Engineer: The target is tetraacyldisaccharide 4'-kinase from Actinomycetes, possibly a single domain of it: MSETAPAGIEFWLRRALRCPVTGGELVDGIGPDGAQRLESPSAGLAYPVREGVPVLLAHEATRL

The starting design is a 92-residue minibinder: SDDELAYLLLQAEQVGDRYYVAAIFIPEDEDELEEIETFAGEIPKSKIDKVLEEVKNEEIEEIFKKSLTRLIRVPKKLGKKVMKALKKAAAS

Computed backbone of the complex, before any changes:
Amino acid sequence: MSETAPAGIEFWLRRALRCPVTGGELVDGIGPDGAQRLESPSAGLAYPVREGVPVLLAHEATRL
Amino acid sequence: SDDELAYLLLQAEQVGDRYYVAAIFIPEDEDELEEIETFAGEIPKSKIDKVLEEVKNEEIEEIFKKSLTRLIRVPKKLGKKVMKALKKAAAS
């Protein structure tokens, strides 16, 4: 898996991503600023995606 | 076998004397997705120093020292060792 992957998360890797807090599934979403994010319904958190890289740190997340 | 590989998505950010850490261990075999492990925690730097000493891996050390986000392909045993060490550090 290369750091220079396409503009976004590679397809198969996306299916393997889980919420680091709960282990639950992540759902694709759009934030209030129109930017891509990954949402964790089980944790009630939304993680930002920056430059095609998900930021899965809980202190960087916003509440759903 | 000892040649099995996995992915480790590791994210760390140092804020003062603590690290915020997120990690996902992903088996390379798509049929083993039940073995995905996750970690999220806030860990004192002194305990992260112990994790780094135990793991002895330059790429992982760089992630913590430079507060990076990386998806790395590692031996499965190393990935499991990292996950165990992080969970232990957060529990103590």

How does it sit?

Analyst: Mostly with its strands against the target. Binder Q11 hydrogen-bonds to the backbone of target P54 and L56, and A40 pairs backbones with target P20. Binder A22 nestles against target P20, L56 and L57. Binder Y7 and I26 meet the target's helical W12, while E13 and Y20 meet its H59. Every structure, gain, loss and tie here is computed rather than measured.

Engineer: Would E30->L be a step backward for this binder?

Analyst: No, a predicted step forward. The loop glutamate only grazes target W12, whereas leucine rests against it, and binder L71 joins in. A nonpolar side chain probably suits the indole ring better. This mutant becomes the template, the design that receives further edits.

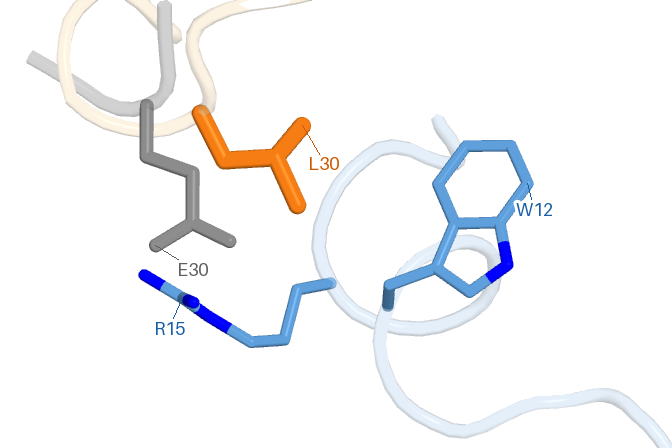
E30->L beside target W12 and R15, with the old side chain gray, the new one orange and target residues blue. Throughout, dashed lines are the polar contacts of just the one model drawn; the discussion ignores those that don't recur across predictions.

Engineer: Any binding benefit from Y20->E with I26->F?

Analyst: Yes, a predicted benefit, and both enter the template. On strand 2, glutamate keeps tyrosine's contact with target H59 and adds hydrogen bonds to its side chain and backbone. Phenylalanine reaches beyond target A16 to W12 and L13. Either edit could be responsible.

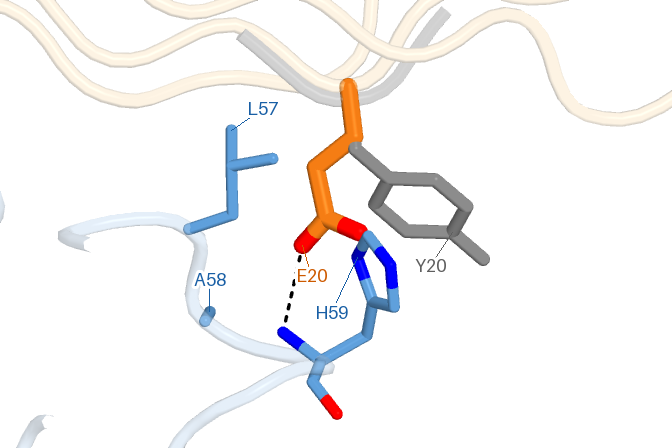
Y20->E beside target L57, A58 and H59.

Engineer: Does I24->N improve binding to the target?

Analyst: No, it makes predicted binding worse. On strand 2, isoleucine lies against target L17, R18 and L56. Asparagine keeps L17 and hydrogen-bonds to R18's backbone, but that apparently fails to repay the lost nonpolar contact.

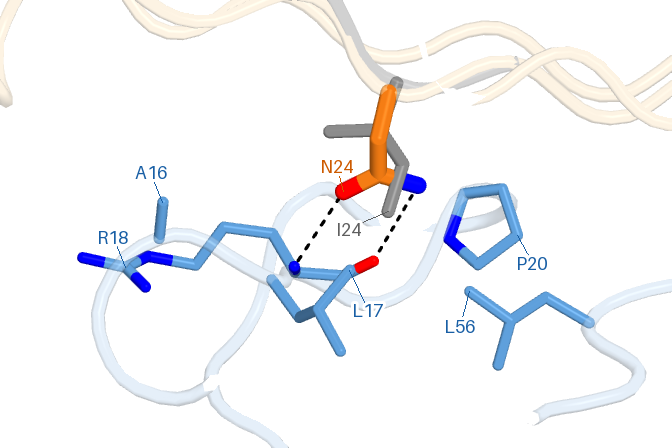
I24->N among target A16, L17, R18, P20 and L56.

Engineer: Does K50->A reduce how well the binder holds on?

Analyst: No, the modelled hold is essentially unaffected. Neither residue at this helix 1 position makes lasting contact with the target. The template keeps lysine.

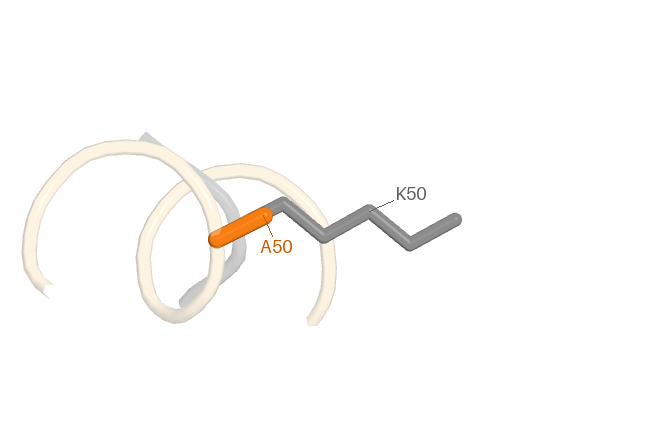
K50->A, with no target residue near enough to draw.

Engineer: Would F26->I with E54->D be a step backward?

Analyst: Yes, predicted binding worsens. Isoleucine keeps target A16 but gives up W12 and L13, and binder I24 and L33 also lose contacts. Binder position 54, in helix 1, stays off the interface, so losing the ring is the likelier cause.

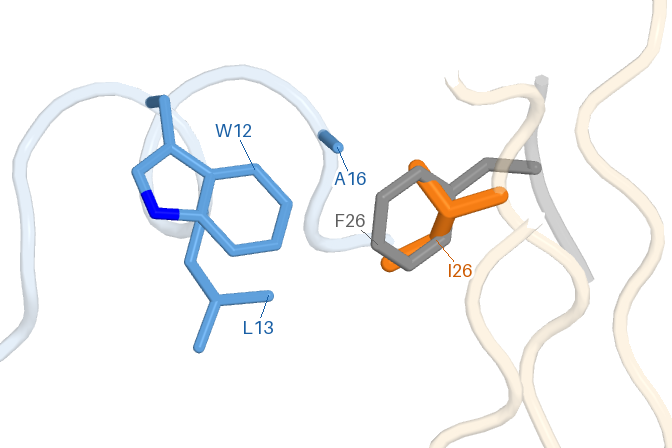
F26->I beside target W12, L13 and A16.

Engineer: Any binding benefit from Y7->F?

Analyst: No predicted benefit, no harm. Either ring on strand 1 leans against target W12, suggesting the hydroxyl matters little. The template is unchanged.

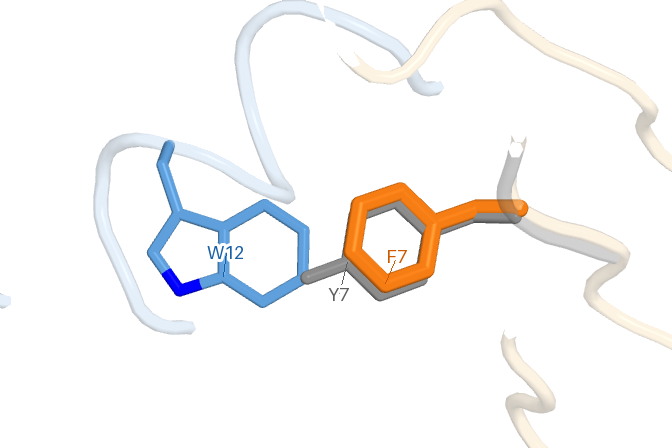
Y7->F beside target W12.

Engineer: Does Y7->F together with T69->S improve binding?

Analyst: Yes, in the predictions, and this mutant becomes the template. Binder F7 still meets target W12. On strand 4, threonine brushes target V53 and P54, while serine has no lasting contact. Since Y7->F alone is neutral, T69->S seems to matter, at least alongside it. The contacts don't explain the gain: binder Q11, I24 and L71 actually lose some.

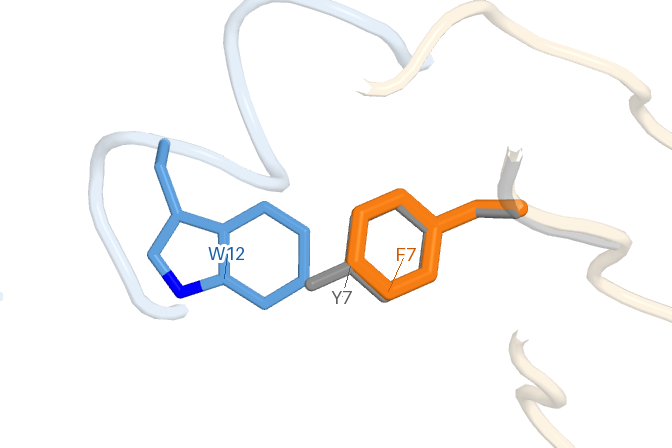
The Y7->F edit of this pair beside target W12.

Engineer: Does Q11->F with F39->M reduce the hold?

Analyst: Yes, the predicted hold is greatly reduced. On strand 1, phenylalanine covers target P54 through L57 but cannot make glutamine's hydrogen bonds to that backbone, and binder A22 and I24 lose target L56. Binder position 39, on strand 3, skims target P20 either way, so the lost bonds are the main suspect.

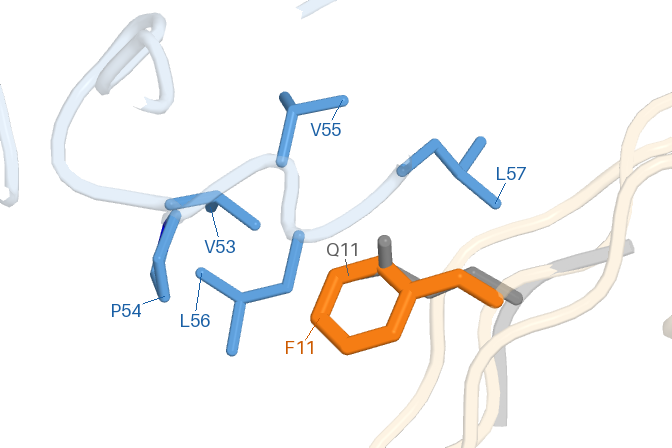
Q11->F beside target V53, P54, V55, L56 and L57.

Engineer: Would L9->Y with A22->S be a step backward?

Analyst: Yes, computed binding worsens sharply. On strand 1, leucine only grazes target L17 and L56; tyrosine presses against them and P54, hydrogen-bonding to P54's backbone. On strand 2, serine trades alanine's packing against target L56 for a bond to its backbone, and binder I24 loses L56. Burying hydroxyls in this nonpolar patch may cost more than the bonds return.

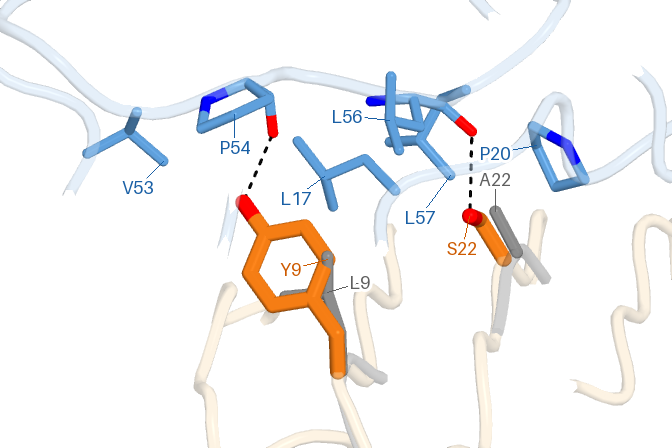
A22->S and L9->Y among target L17, P20, V53, P54, L56 and L57.

Engineer: Any binding benefit from E20->P?

Analyst: None. It's a large predicted liability. Glutamate touches target L57 and hydrogen-bonds to H59, but the mutant cannot be placed reliably, so its contacts are unknown. Proline cannot make that side-chain bond and may distort strand 2.

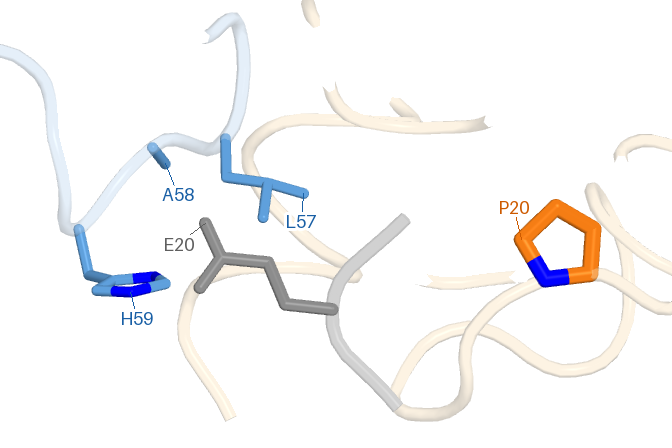
E20->P, laid onto the template's pose, near target L57, A58 and H59.

Engineer: Does E13->S with E20->L improve binding?

Analyst: No, it makes predicted binding far worse. Both glutamates hydrogen-bond to target H59. Serine, on strand 1, hardly reaches it, and leucine touches it without bonding. That histidine appears to favor polar partners long enough to reach it.

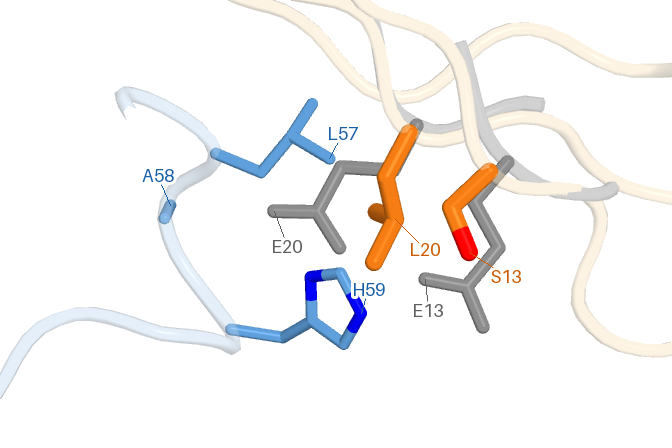
E20->L and E13->S beside target L57, A58 and H59.

Engineer: Does L9->A with F26->Y loosen the hold?

Analyst: Yes, the expected hold is much weaker, with no dependable placement of the mutant. Alanine shortens a side chain near target L17 and L56, while tyrosine adds a hydroxyl where phenylalanine meets target W12, L13 and A16. Either might hurt, but contacts cannot settle it.

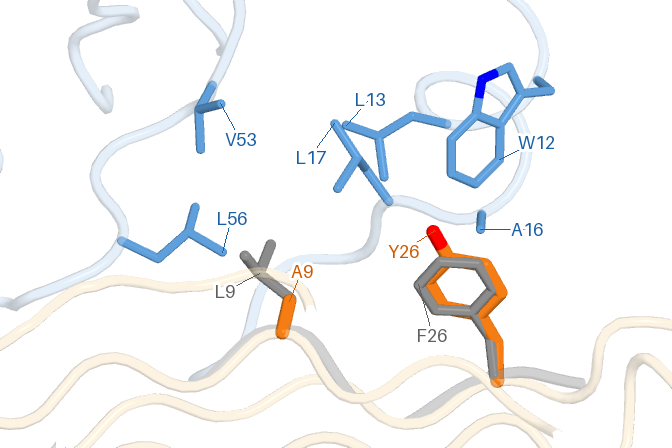
F26->Y and L9->A, laid onto the template's pose, near target W12, L13, A16, L17, V53 and L56.

Engineer: Would A22->L with L33->Y be a step backward?

Analyst: Yes, a large one in predicted binding. Alanine fits against target P20, L56 and L57, but leucine keeps only L56, perhaps because it is too bulky. In the binder's loop, tyrosine loses leucine's contact with target R15 and A16. Other contacts shift too, and neither edit can be singled out.

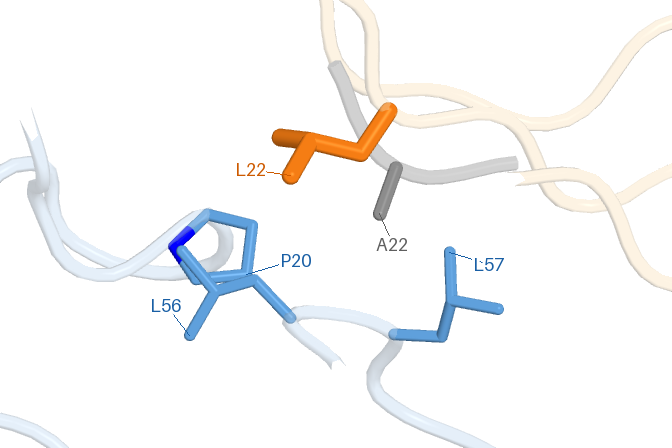
A22->L beside target P20, L56 and L57.

Engineer: Any binding benefit from L9->F with I24->V?

Analyst: None. The pair is a severe predicted liability. Phenylalanine settles against target L17, P54 and L56, where leucine has little contact, but valine gives up isoleucine's close fit against L17 and L56. Binder T38 also loses target G23, and L71 shifts from target W12 to L13. Crowding by the ring or a gap left by valine could be responsible.

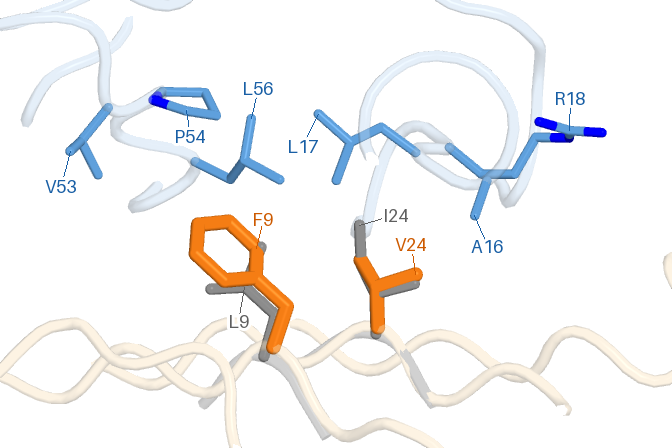
L9->F and I24->V among target A16, L17, R18, V53, P54 and L56.

Engineer: Does L71->V improve binding?

Analyst: No, it's predicted to be roughly neutral. This strand 4 position swaps target W12 for L13, plausibly an even nonpolar trade. The template keeps leucine.

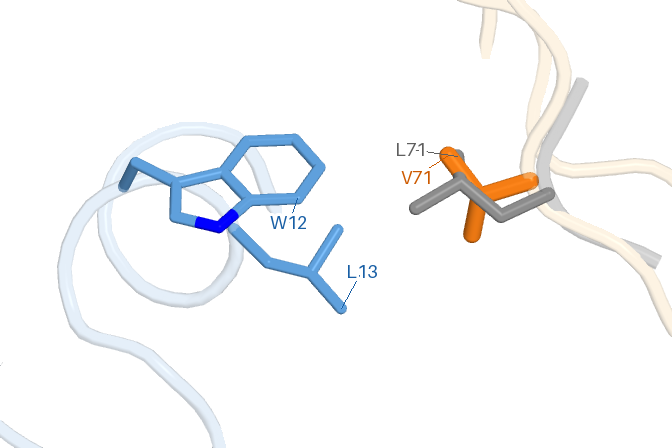
L71->V beside target W12 and L13.

Engineer: Does V21->W with F39->I reduce the hold?

Analyst: Yes, the modelled hold drops steeply, and the mutant's placement is uncertain. Binder V21, on strand 2, only brushes target L57, as F39 does target P20. Such faint contacts don't explain the drop; the binder's own fold may be disturbed.

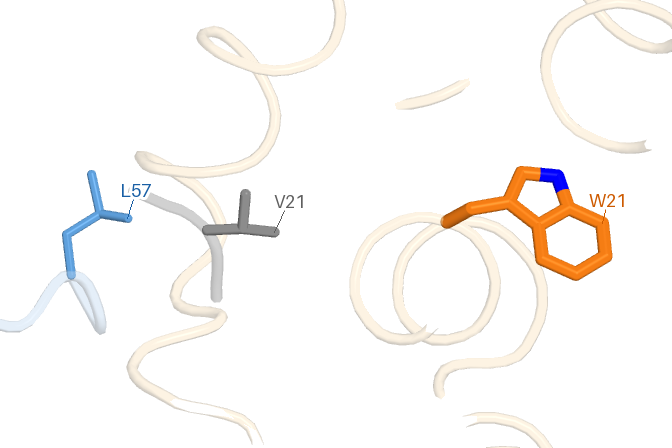
V21->W, laid onto the template's pose, near target L57.

Engineer: Which design comes out best?

Analyst: The template carrying Y7->F, Y20->E, I26->F, E30->L and T69->S. It is predicted to bind far better than the start, with a confidently modelled interface: SDDELAFLLLQAEQVGDRYEVAAIFFPEDLDELEEIETFAGEIPKSKIDKVLEEVKNEEIEEIFKKSLSRLIRVPKKLGKKVMKALKKAAAS

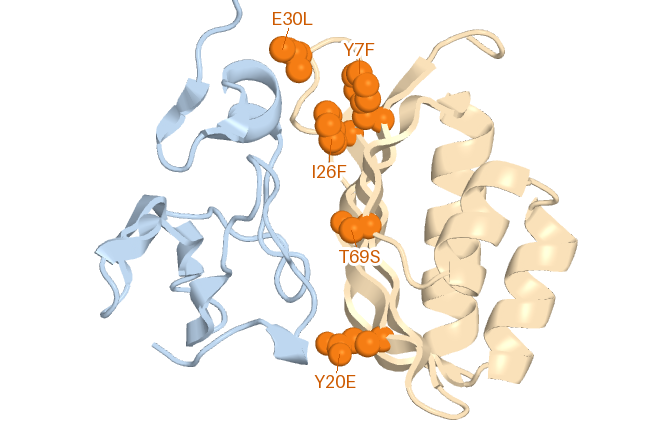
The whole final complex, with the target pale blue, the binder pale orange and side chains that differ from the start as orange spheres.

Engineer: What does this target want from a binder?

Analyst: The predictions favor nonpolar cover for the target helix around W12 and A16, supplied by binder F7, F26, L30, L33 and L71. In the middle, they favor small A22 and hydrophobic I24 against target L56, with binder T38 and A40 beside target P20. Polar side chains are favored where they have specific partners: binder Q11 for the backbone of target P54 and L56, and binder E13 and E20 for target H59.

They disfavor asparagine at binder position 24 and proline at 20. Judging only from paired edits, they also discourage replacing binder L9, Q11, A22 or F26, or giving up the bonds to target H59. An added hydrogen bond is not expected to help here when it costs nonpolar packing around target L56.